The starting design is a 126-residue nanobody modelled against the helices of a Sphingomonas protein containing an HPt (histidine-containing phosphotransfer) domain.

Target: MRNETGLQFRLAQAKEACIERMQGTADWLIATDPSDRDALRQCGHRLVGTLGSFGFGDAARMASALERACDAEPEQVRLAALTLAETLRTLPR

Starting nanobody: QVQLVESGGGPVEAGGSLRLSCAASGRTASRYNFAWFRQAPGKEREFLSVLFASLRPVSIADSVKGRFTMSRDPAKITVYLQMNGLKPEDTAVYYCAAIPQGQVVYANSNSDLYDWGQGTQVTVSS

Structure prediction before any mutation:
Amino acid sequence: MRNETGLQFRLAQAKEACIERMQGTADWLIATDPSDRDALRQCGHRLVGTLGSFGFGDAARMASALERACDAEPEQVRLAALTLAETLRTLPR
Amino acid sequence: QVQLVESGGGPVEAGGSLRLSCAASGRTASRYNFAWFRQAPGKEREFLSVLFASLRPVSIADSVKGRFTMSRDPAKITVYLQMNGLKPEDTAVYYCAAIPQGQVVYANSNSDLYDWGQGTQVTVSS
């Protein structure tokens, strides 16, 4: 016998926990100096998978853009980090 | 599909001030981040500033840092660029851009993904 109601409840809890963690990540992105390229690249790389797993496609694209931007001009690195932070603040619950 | 109307440009003497306005209208104008760019004669369009609505941070170009300030009036869906200490090298057409909140904000002038206003001319005389 499958317990689909229990599974759906656990998946919803995991999604909500992800959204809560992403608020802290958004704060970190806003505060982080664009010269910290390795930390920002790692953040972007890790978040692409996590955000994609929960169906946050727009946010996953922003995380990918941050990862790629870390080899670009510092102004673009800053913009990519802030764009990702904005998207994390508005994840659909 | 947001419509943008810039205003507030004109001639001004060096050291002077201007405030540019960008009035946004459209069905979901509140779901956009807004940016200012400028284009001087013979140059590529230059990023100046962006205001992220939900974060309230402003990212602003080094060339105008300390002199230009971007702000927003949410009641009117209007963004502003306050320009102080104007110099002749600030002479340009100033453009407002609307960027959907689900899109990357790029500093380069080549984004076809933005909605652009018509521009407003600022001319700074010495």

Numbering runs sequentially along each chain, without an antibody scheme. In the binder's CDR2 loop, F52 rests on target L82, T83 and E86, S54 hydrogen-bonds to target E86, and L55 lies against target I30, L82, A85, E86 and R89. In CDR3, V104 meets target M62 and A65, while V105 covers target L79 and makes backbone hydrogen bonds to Q76 and T83. Binder A107 sits by target E75 and Q76, and framework F47 leans on target E75 and L79.

All structures and outcomes here are computed, not measured. Each candidate modifies the best design so far, and its substitutions are kept only if predicted binding improves.

Should V104E be avoided?

Result: Yes, predicted binding drops sharply. Valine sits against target M62 and A65, whereas the glutamate variant cannot be placed reliably. Burying a charge on that nonpolar patch is probably costly.

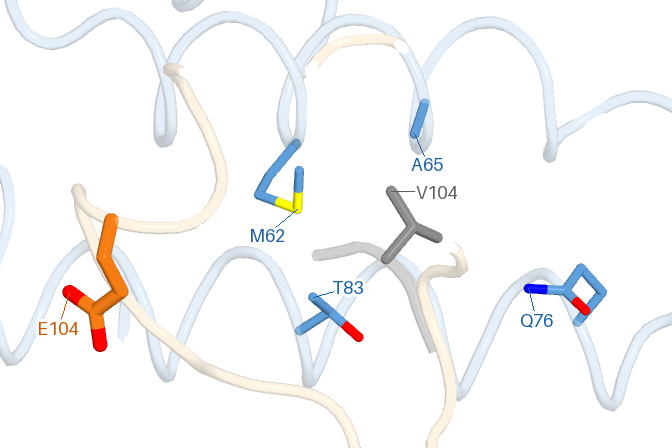
V104E overlaid on the earlier pose near target M62 and A65, with the old side chain gray, the new one orange and target residues blue. The close-ups each come from a single predicted structure, whose polar contacts are dashed; the text follows the consensus of the predictions, so the two can differ.

How does V105N change binding?

Result: It severely erodes predicted binding. Valine covers target L79, and with asparagine no convincing complex emerges. Asparagine could offer the same backbone hydrogen bonds, so its polar side chain is the likelier problem.

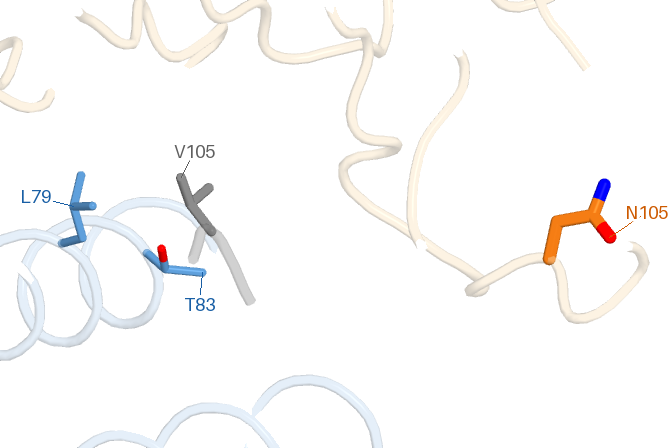
V105N on the earlier pose, beside target L79 and T83.

How does A107S rate as a modification?

Result: Neutral, most likely, with predicted binding about the same. Serine keeps alanine's contact with target E75 and its backbone bond to Q76. It adds another hydrogen bond to Q76, which may only repay the cost of shedding water. Alanine stays.

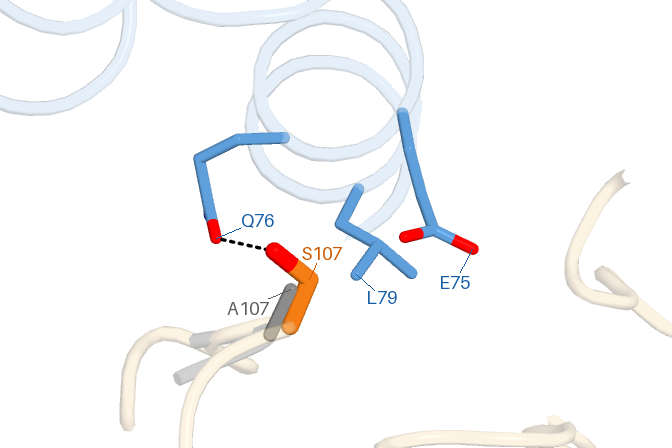
A107S with target E75, Q76 and L79.

Against the best design so far, would G102Y, V105F and A107E together raise or lower binding?

Result: They are expected to lower it greatly. Originally, G102 grazes target D58 and M62, V105 covers L79, and A107 adjoins E75. The variant has no dependable pose. The rings may crowd the interface and the glutamate may repel target E75, but these effects cannot be separated.

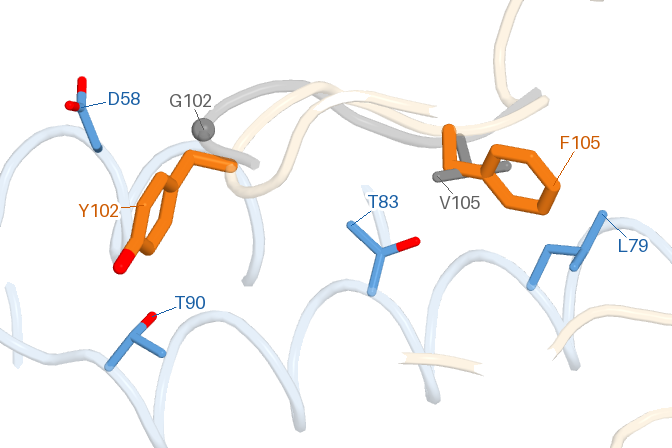
G102Y and V105F with target D58, L79, T83 and T90.

What is the consequence of pairing F52H with S54R?

Result: Much reduced binding is predicted. Phenylalanine lies across target L82, T83 and E86, and serine bonds to E86. Although arginine could in principle pair with that glutamate, the model finds no clear fit. Its bulk or histidine's more polar ring could be responsible.

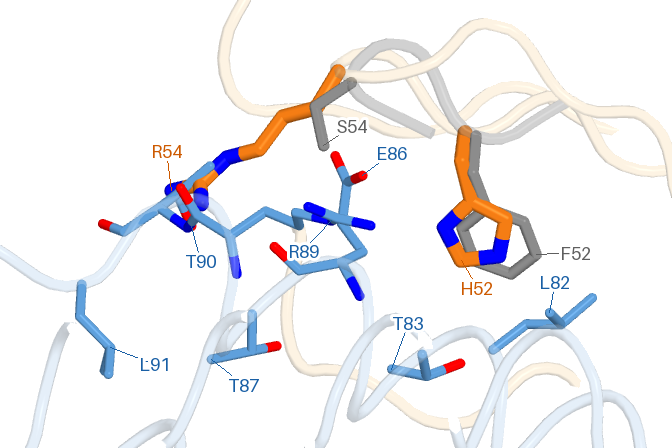
F52H and S54R on the earlier pose, near target L82, T83, E86 and R89.

Should the combination of S59T and Y106F be avoided?

Result: Not necessarily; it is predicted to be neutral, and is not kept. Threonine gives up serine's faint contact with target R78, L79 and L82, while phenylalanine brushes Q76 and L79 as tyrosine does. The tyrosine hydroxyl seems dispensable.

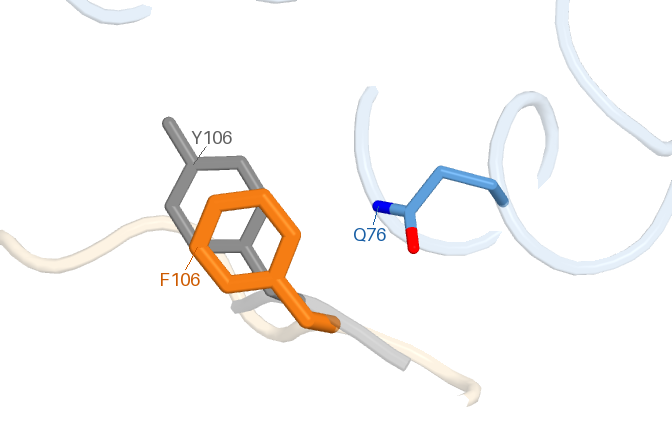
Y106F beside target Q76.

What do V105A and N108S together do to binding?

Result: They erode it badly in the model. V105 covers target L79, whereas N108 only skims Q76, and the variant's placement is uncertain. Lost hydrophobic contact at 105 is the more plausible cause, though it is not isolated.

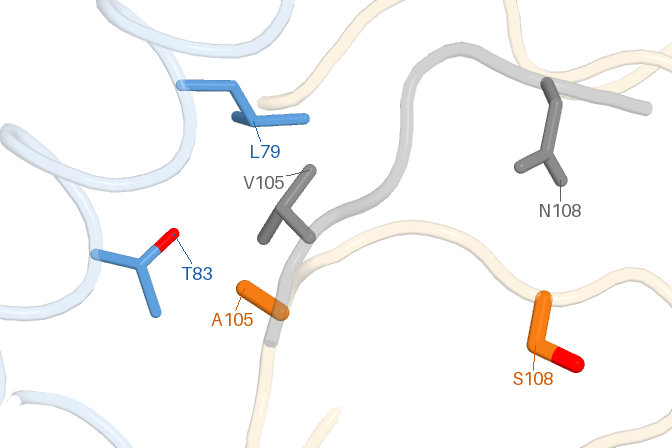
V105A and N108S with target L79 and T83.

How does a candidate carrying S59G, V105L and Y106G rate?

Result: Very harmful, according to the prediction. Of the original residues, only V105 engages the target firmly, and no reliable arrangement is found for the new ones. Leucine branches farther from the backbone than valine and may fit target L79 poorly, while the glycines could loosen both loops.

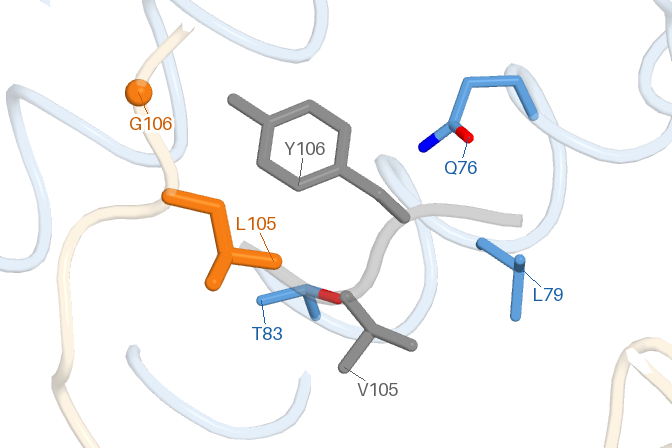
V105L and Y106G on the earlier pose, by target Q76, L79 and T83.

Would Q101P be expected to raise or lower binding?

Result: Raise it, the model suggests, making this the best design so far. Glutamine only grazes target E86 and T87, and proline makes no lasting contact, so contacts do not explain the gain. Proline may stiffen CDR3 in a useful shape.

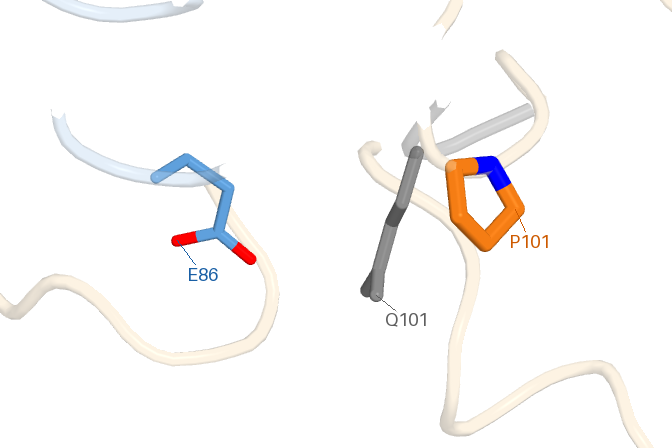
Q101P near target E86.

With P101 in place, what follows from L55V plus G102V?

Result: Greatly reduced predicted binding. L55 spans target I30, A85, E86 and R89, and G102 lightly touches D58, M62 and T87. The variant does not dock convincingly. Valine might be too short at 55, too bulky at 102, or both.

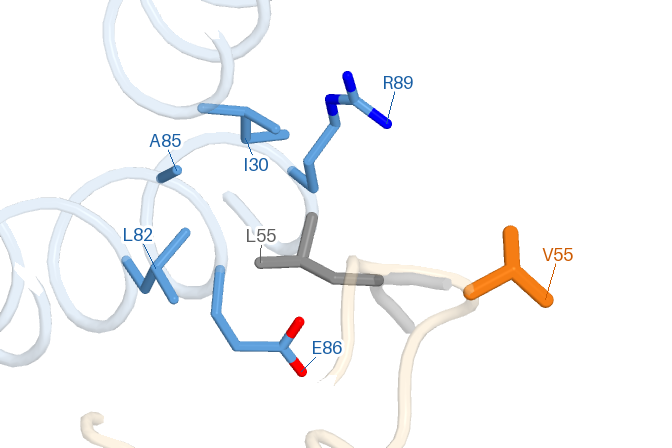
L55V on the earlier pose, among target I30, A85, E86 and R89.

Is V104P a substitution to avoid?

Result: Yes, predicted binding drops, though less drastically than with glutamate here. Proline keeps valine's contact with target M62 but loses A65, and neighboring binder V105 loses its backbone bond to target T83. The ring probably distorts this stretch of the loop.

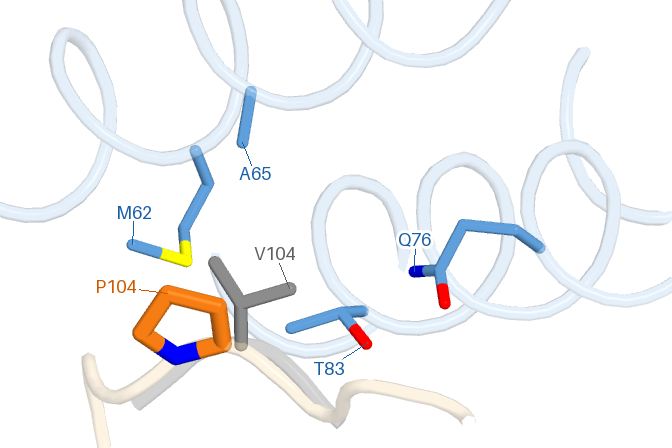
V104P with target M62, A65, Q76 and T83.

How do R56G and Y106K jointly change binding?

Result: They boost predicted binding, and both are carried forward. Lysine settles against target Q76, which tyrosine only brushes, while position 56 has no steady contact before or after. Elsewhere, binder V58 gains contact with target L82, although F47 leaves target E75 and S54 retains only its backbone bond to E86. The binder seems to reseat a little, and neither substitution can take sole credit.

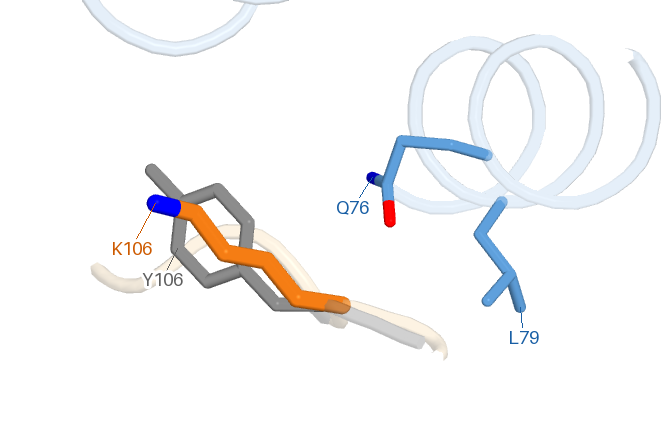
Y106K beside target Q76 and L79.

How should F52I, A53N and S54W be rated as a set?

Result: Most likely very harmful to modelled binding. F52 rests on target L82, T83 and E86, and the backbones of A53 and S54 bond to E86. No trustworthy pose remains, perhaps because removing one ring and adding bulk next door disrupts the loop's fit.

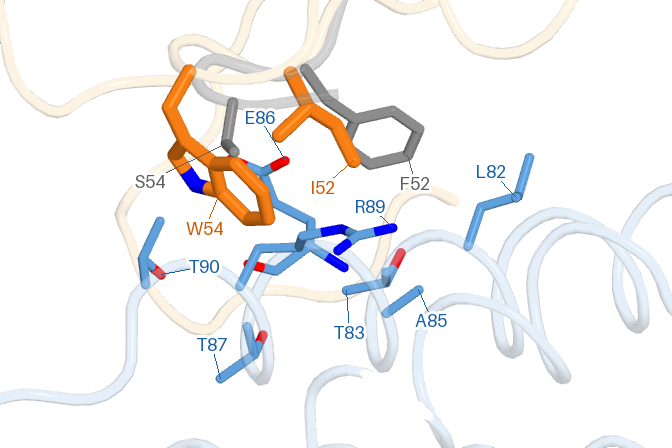
S54W and F52I on the earlier pose, near target L82, T83 and E86.

Would F52K with L55F raise or lower binding?

Result: Lower it steeply, by the model's estimate. F52 covers target L82, L55 reaches I30 and R89, and both touch E86. The new pair leaves the binding mode unresolved. Lysine lacks a flat hydrophobic face, and phenylalanine may be too large for leucine's space.

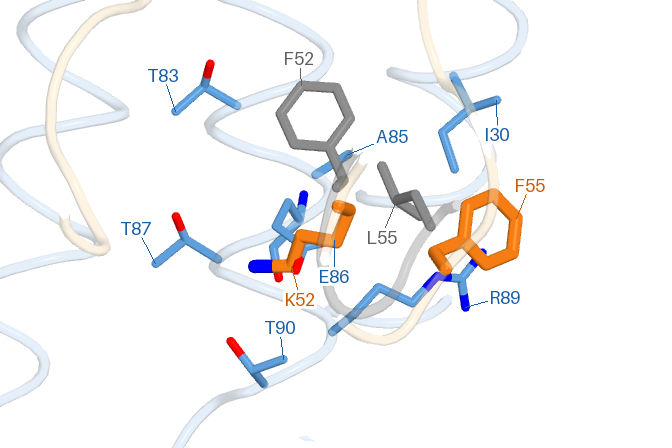
L55F and F52K on the earlier pose, with target I30, T83, E86 and R89.

What does S54T mean for binding?

Result: Essentially unaltered binding is predicted, so serine stays. Threonine preserves the backbone bond to target E86 and adds a hydrogen bond and packing there. As with A107S, extra contacts bring no clear benefit.

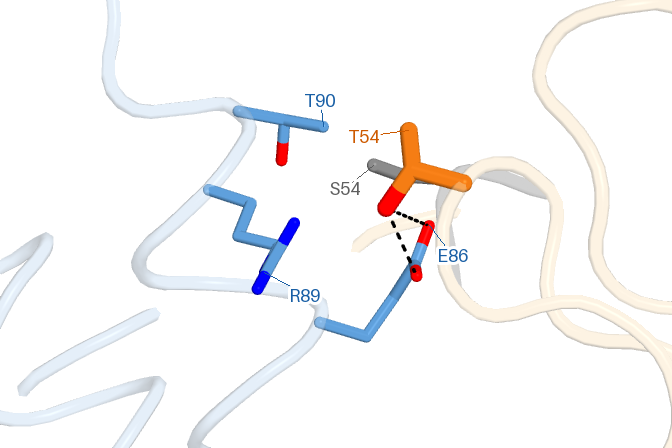
S54T with target E86, R89 and T90.

Should L55D, V105A and K106R together be avoided?

Result: Yes, computed binding falls a long way. The original residues touch target I30, L79 and Q76, respectively, and the variant cannot be positioned with confidence. Both loops lose hydrophobic surface, and aspartate would sit near the like-charged target E86, so several causes are plausible.

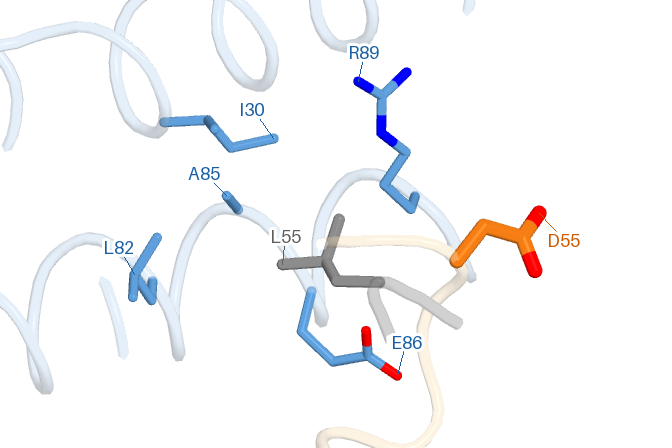
L55D on the earlier pose, among target I30, L82, E86 and R89.

How does binding respond to A53P, V105I and A107V?

Result: It improves in the prediction, and all three join the best design so far. Proline gives up alanine's backbone bond to target E86. Isoleucine keeps the L79 contact and the backbone bond to Q76, but loses the one to T83. Valine at 107 retains its own backbone bond to Q76 and adds packing against E75 and Q76. Binder S54 now bonds to target R89, and binder D62 gains a backbone bond with target E75. Fuller packing and a stiffer CDR2 may outweigh the losses, though individual contributions are unknown.

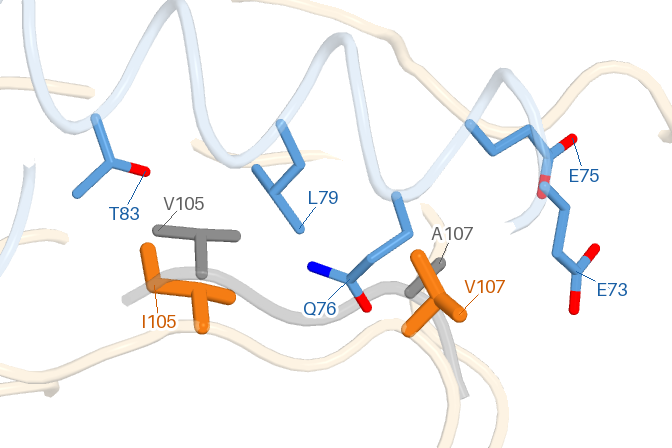
V105I and A107V with target E75, Q76, L79 and T83.

How does V50E rate?

Result: Strongly harmful, the model predicts. Valine only just reaches target L79, yet the glutamate variant has no credible pose. A charge beside that leucine may be poorly solvated, or may disturb the binder's own packing.

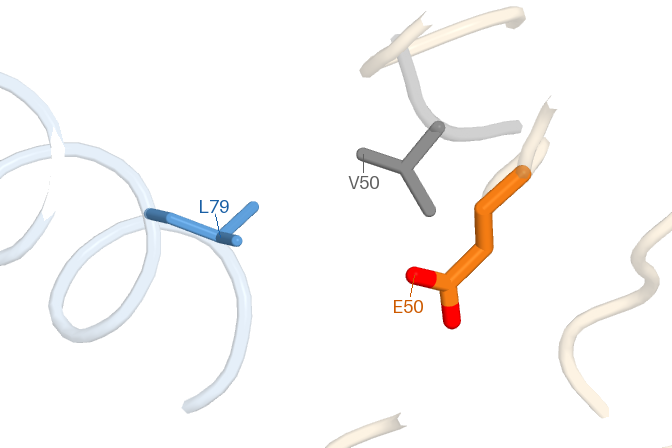
V50E on the earlier pose, beside target L79.

The best design overall carries A53P, R56G, Q101P, V105I, Y106K and A107V. It is predicted to bind far better than the starting nanobody, with a confidently modelled interface.

Final sequence: QVQLVESGGGPVEAGGSLRLSCAASGRTASRYNFAWFRQAPGKEREFLSVLFPSLGPVSIADSVKGRFTMSRDPAKITVYLQMNGLKPEDTAVYYCAAIPPGQVIKVNSNSDLYDWGQGTQVTVSS

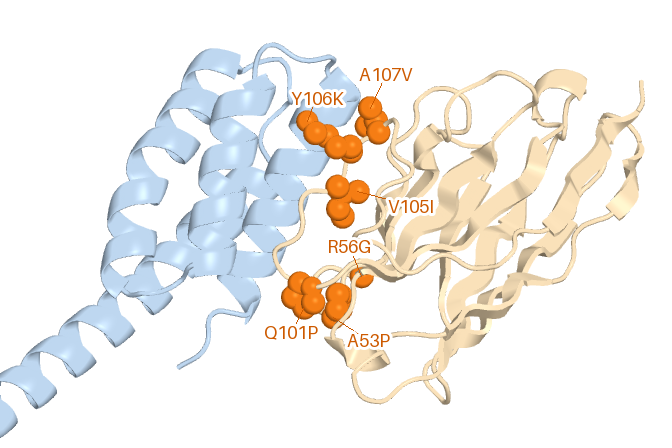
The final complex, with the target pale blue, the binder pale orange and side chains that differ from the start as orange spheres.

The predictions favor a binder that covers the target's nonpolar surface around L79 and L82 and anchors its backbone to target Q76 and E86. In CDR2, that means an aromatic F52, a leucine at 55 reaching target I30, and a small hydroxyl residue, serine or threonine, at 54. The case for F52 and L55 rests on their contacts and on combined substitutions. Binder F47, V58 and I60 complete the hydrophobic cover.

In CDR3, the favored side chains are compact and hydrophobic: valine at 104 against target M62, a beta-branched valine or isoleucine at 105 against L79, and valine at 107 against E75 and Q76, where smaller residues also fit. Proline helps by itself at 101, away from the main contacts, while P53, G56 and K106, like I105 and V107, are supported only as parts of combinations.

The predictions disfavor glutamate at binder positions 50 and 104, proline at 104 and asparagine at 105. Every combination that replaces F52, L55 or G102, or puts alanine, leucine or phenylalanine at 105, also fares poorly. On this surface, hydrophobic fit and loop shape appear to matter more than an extra hydrogen bond.